Designing a nanobody against a Corynebacterium helix-turn-helix protein

The starting design is a 122-residue nanobody that lies along a strand of its target, a helix-turn-helix domain-containing protein from Corynebacterium. Nothing here was measured in an experiment: all structures and binding effects are computed predictions.

Target: MQPKIIDADTGKELWTGADCADHIGVSYAAWRNYSANHRTPEHVAMILGRTRLWLADEVREWHANRPGSPHQLRK

Starting nanobody: QVQLVESGGGLVQAGGSLRLSCAASGRNFIPINMGWFRQAPGKERDIVAAIEWSTGKTYYADSVKGRFTISRDNAKNTVYLQMNSLKPEDTAVYYCNALSYSYDTGHLLLSWGQGTQVTVSS

Residues are numbered sequentially along each chain, not by an antibody scheme. In the binder's CDR3, L108 and L110 form backbone hydrogen bonds with target K4, I6 and A8, pairing like a neighbouring strand in a sheet. Their side chains rest on target I5 and L14 respectively, while binder H107 and L109 lie against target I6. At a second patch, binder N33 in CDR1 and A50 in CDR2 meet target L48. Each step makes substitutions in the running best, initially this design, and is compared with it.

1. Q: What does L108I do in the paired stretch of CDR3? A: Predicted binding is about the same, and the starting design stays. Like leucine, isoleucine rests on target I5 and keeps the backbone bonds to target K4 and I6. The two are equally large and nonpolar, and the difference in branching seems to matter little.

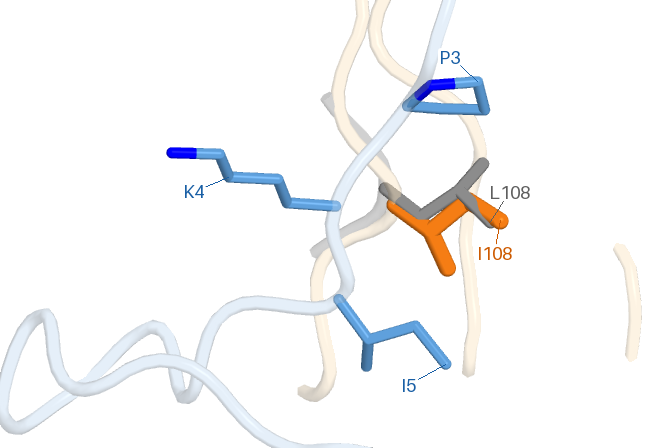
L108I beside target P3, K4 and I5, with the old side chain gray, the new one orange and target residues blue. Here and below, any dashes link polar atoms that lie close in one sampled model; the text follows the consensus of the predictions, so the two can differ.

2. Q: How do G106N, H107N and L109T fare together in CDR3? A: The predicted effect is negative, so all three are dropped. Binder G106 grazed target P3, H107 bonded to the target K4 backbone, and H107 and L109 both covered target I6. The variant cannot be placed reliably. Smaller polar side chains may cover I6 poorly, but no single substitution can be blamed.

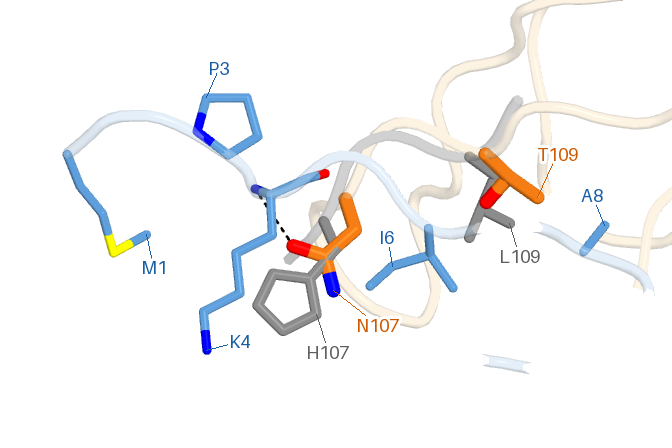
H107N and L109T near target P3, K4, I6 and A8.

3. Q: What about H107R on its own? A: It is predicted to impair binding and is discarded. Histidine lay against target K4 and I6 while hydrogen bonding to the K4 backbone; with arginine, no dependable arrangement emerges. A long, positive side chain may be a poor substitute for a compact ring beside a lysine.

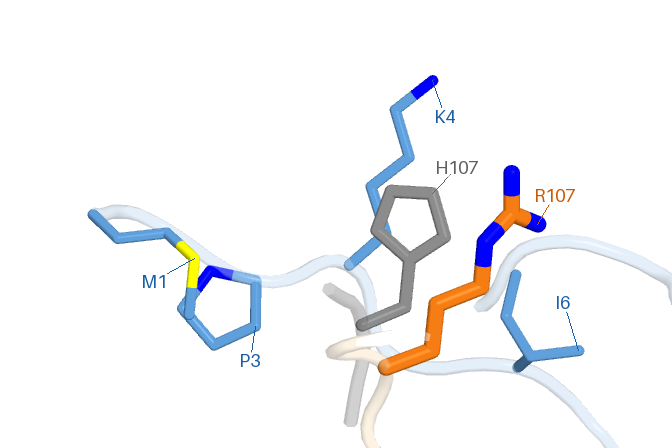
H107R near target M1, P3, K4 and I6.

4. Q: What follows from L108A? A: The modelled interaction gets weaker, so leucine stays. The binder's placement becomes uncertain. Alanine can still offer backbone hydrogen bonds, which suggests that the missing ingredient is a side chain large enough to cover target I5.

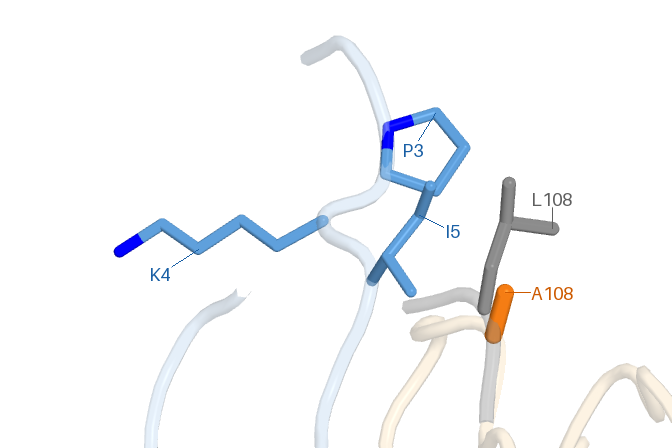
L108A beside target P3, K4 and I5.

5. Q: And L108G, at the same position? A: Here the predicted effect is negative, and glycine is not kept. No reliable complex is modelled. Glycine has no side chain to replace leucine's contact with target I5, and its flexibility may also make strand pairing more costly.

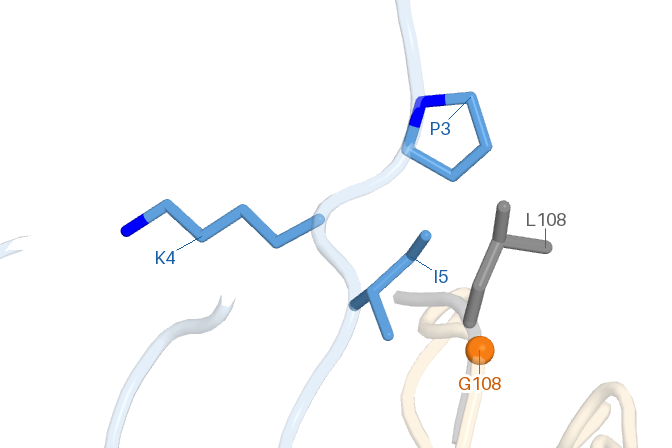
L108G beside target P3, K4 and I5.

6. Q: What happens with G106S, L108R and L109P in CDR3? A: The trio is predicted to impair binding and is set aside. The original residues touched target P3, I5 and I6 respectively; the new ones have no trustworthy placement. Arginine brings charge to a nonpolar contact, and proline can distort a strand, but their effects cannot be separated from each other or from serine's.

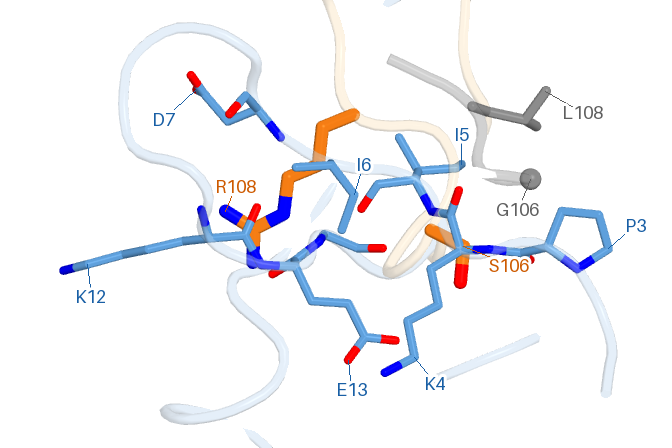
L108R and G106S, laid onto the earlier design's pose, near target P3, K4, I5 and I6.

7. Q: Does T105S, slightly earlier in CDR3, change anything? A: Predicted binding is essentially unchanged, and threonine stays. Neither residue makes lasting contact with the target, so losing a methyl group here probably leaves the interface alone.

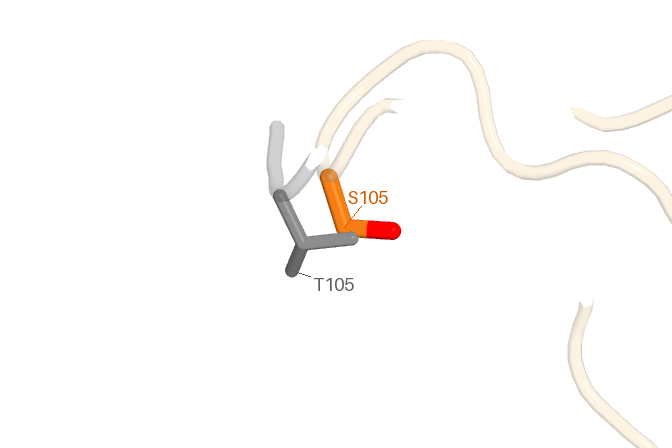
T105S, with no target residue close enough to be drawn.

8. Q: What does L108F do over target I5? A: The modelled interaction gets stronger, making this the running best. Phenylalanine retains the contact with target I5 and the backbone bonds to target K4 and I6, and it also reaches target P3. Aromatic rings sit well against proline, and the wider nonpolar contact plausibly explains the gain.

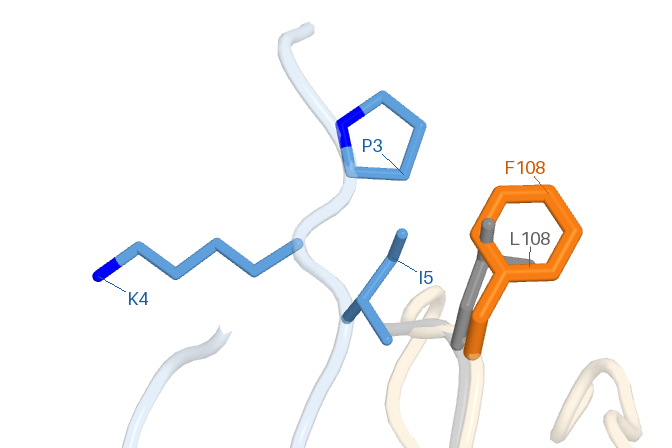
L108F beside target P3, K4 and I5.

9. Q: With F108 in place, how does L109E fare? A: It is predicted to impair binding, so the running best keeps L109. Leucine lay against target I6, whereas the glutamate variant has no dependable position on the target. Trading a nonpolar contact for a charge may be more than this version of the interface can bear.

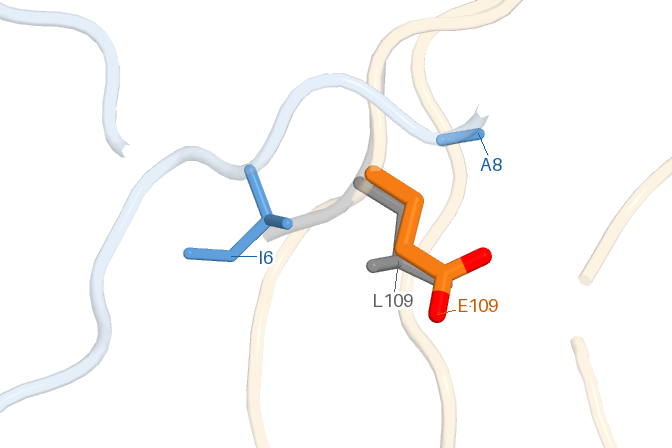
L109E near target I6 and A8.

10. Q: What comes of N97R, at the base of CDR3? A: The predicted effect is negative, and asparagine remains. It only brushed target M46, and with arginine the complex is too uncertain to read. The loss of so light a contact does not explain the result.

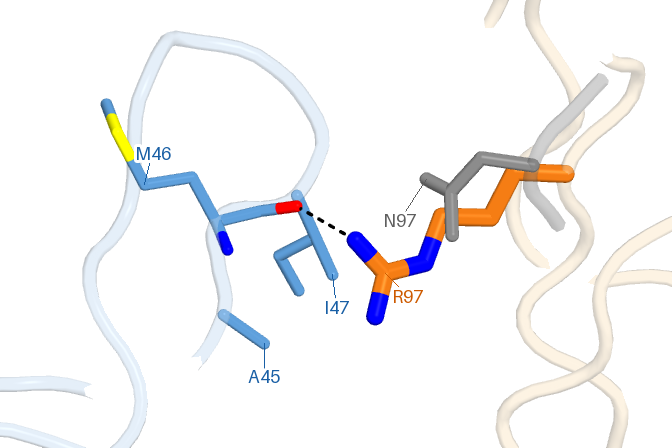
N97R near target A45, M46 and I47.

11. Q: How does L99F, also in CDR3, affect the design? A: It is predicted to improve binding and joins F108 in the running best. Leucine touched target I47; phenylalanine touches both I47 and I5. The broader ring appears to bridge nonpolar side chains from two target strands.

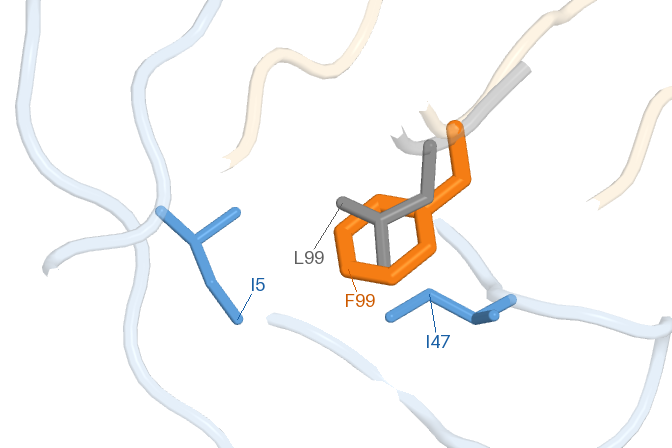
L99F beside target I5 and I47.

12. Q: What does N97R do now that F99 is present? A: The modelled interaction gets weaker, and the substitution is left out. This time arginine can be placed, and it hydrogen bonds to the backbone of target M46, which asparagine merely grazed. The contacts do not explain the decline, and a new hydrogen bond evidently need not be a net gain.

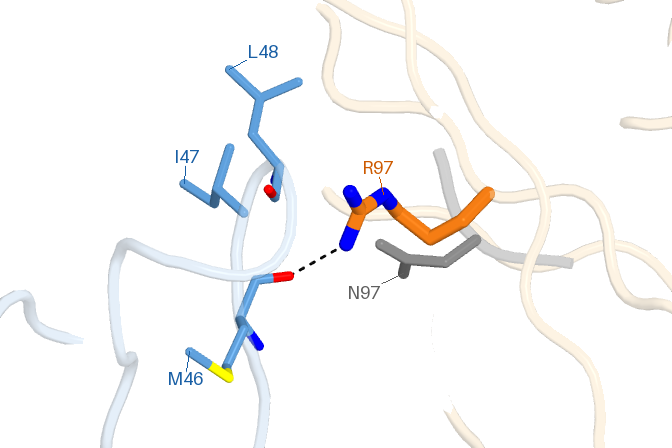
N97R near target M46, I47 and L48.

13. Q: What happens when N33E in CDR1 is combined with N97R and L109E? A: The predicted effect is positive, and all three enter the running best. Binder N33 simply rested on target L48; E33 contacts target I47 and L48 and hydrogen bonds to the backbone of target L48 and G49. Binder R97 bonds to the target M46 backbone. Meanwhile E109 only skims target I6 and A8, and the binder's own I47 loses contact with target G49. A carboxylate suits exposed backbone NH groups in a loop, so E33 may offset two substitutions that each fared worse alone, though this step cannot divide the credit.

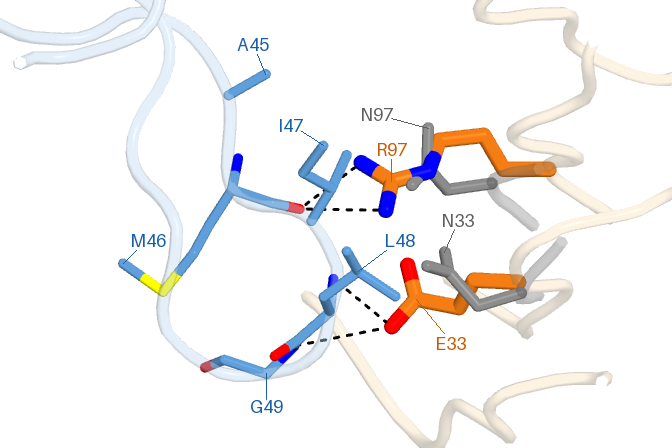
N33E and N97R near target M46, I47, L48 and G49.

14. Q: How does H107R behave in this background? A: Binding is predicted to weaken, so histidine stays. Arginine rests on target I6 but gives up histidine's contact and hydrogen bond with target K4. Elsewhere, binder Y101 gains contact with target P3, while F99 loses target I5. Together with step 3, this suggests that histidine fits beside K4 better than arginine does.

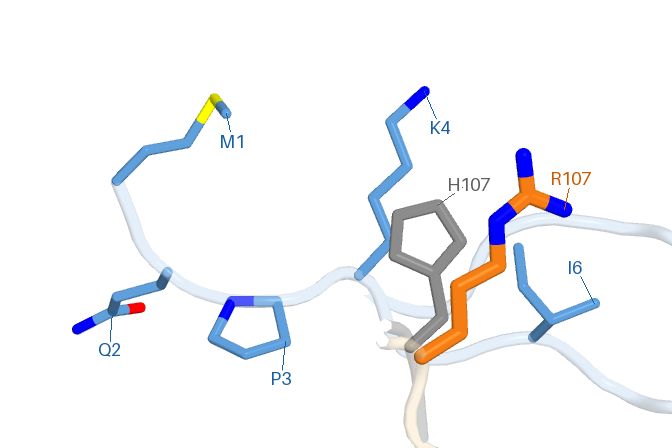
H107R near target P3, K4 and I6.

15. Q: What if E33N restores the original CDR1 residue? A: The modelled interaction gets far weaker, and E33 is retained. Glutamate bonded to the backbone of target L48 and G49; with asparagine, the binder has no reliable placement. This isolates E33 as important in a design carrying R97 and E109, probably because the shorter, neutral amide cannot hold that loop in the same way.

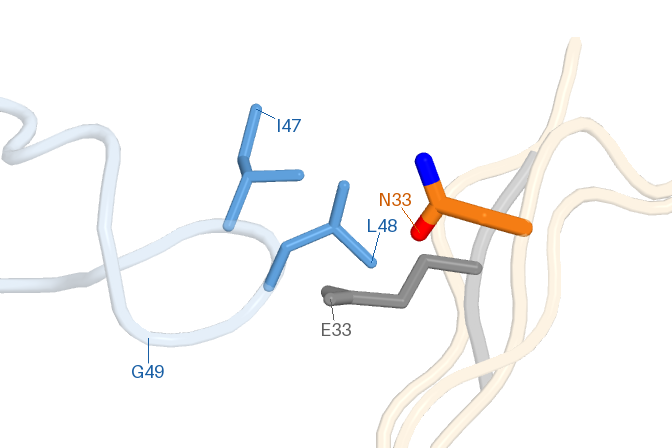
E33N near target I47, L48 and G49.

16. Q: What is the effect of E33N, F99L and F108L together? A: They are predicted to impair binding greatly, and the running best stands. The glutamate at the target L48 loop and both rings around target I5 are gone, and the complex becomes uncertain. Since E33N alone causes a large decline, this step says little about the phenylalanines individually.

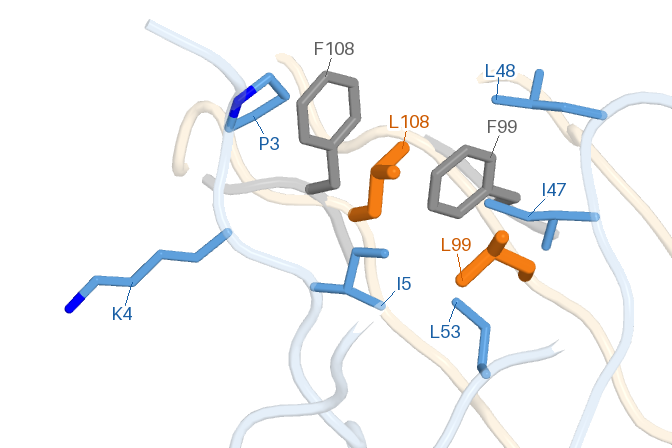
F108L and F99L near target P3, I5, I47 and L53.

17. Q: What does S111R do at the end of CDR3? A: The predicted effect is positive, and the variant becomes the running best. Serine hardly reached target A8, while arginine lies against it, and neighbouring binder W112 gains a backbone hydrogen bond to target D9. The longer side chain may help extend the pairing along the target. Although D9 is acidic, no salt bridge is seen.

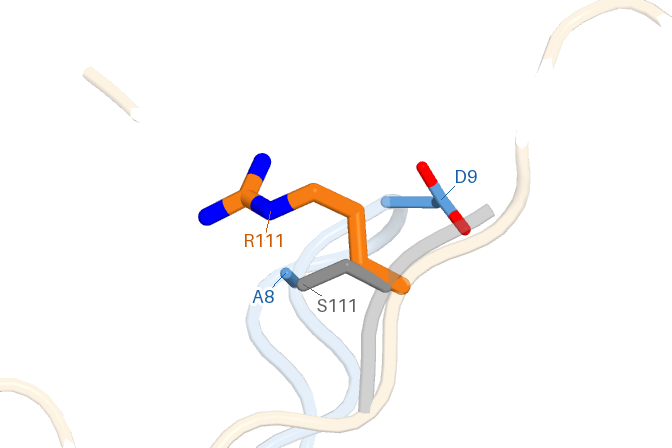
S111R beside target A8 and D9.

The best design overall comes from step 17 and carries N33E, N97R, L99F, L108F, L109E and S111R. Its interface is modelled with confidence, and it is predicted to bind far better than the start.

Final nanobody: QVQLVESGGGLVQAGGSLRLSCAASGRNFIPIEMGWFRQAPGKERDIVAAIEWSTGKTYYADSVKGRFTISRDNAKNTVYLQMNSLKPEDTAVYYCRAFSYSYDTGHFELRWGQGTQVTVSS

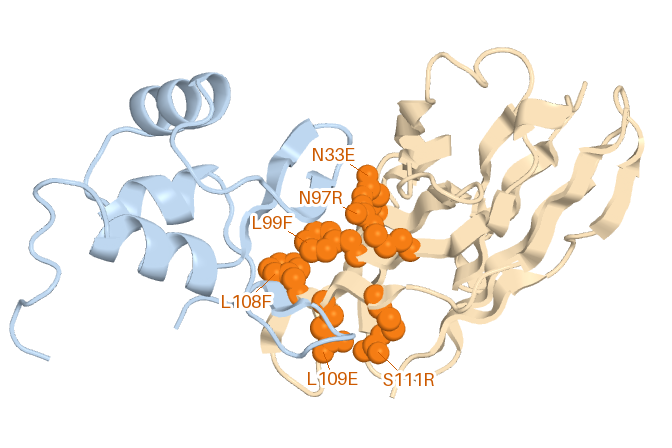
The final complex, with the target pale blue, the binder pale orange and side chains that differ from the start as orange spheres.

What does this target want from a binder? The predictions favor backbone pairing along target K4 to D9, supplied by binder positions 108, 110 and 112, with L110 resting on target L14. They favor broad nonpolar side chains around target P3, I5 and I47, particularly phenylalanine at binder 99 and 108. They also favor histidine at 107 beside target K4, and arginine at 111 against target A8. At the second patch they favor glutamate at 33, which in the final model holds the backbone of target L48, while binder R97 bonds to that of target M46.

The predictions argue against alanine or glycine at 108, arginine at 107, and a return to asparagine at 33. R97 and E109 appear only in a favorable design when together and accompanied by E33, so neither should be borrowed alone. Binder K57 ends up near the like charge of target R50, a possible repulsion that no step tests.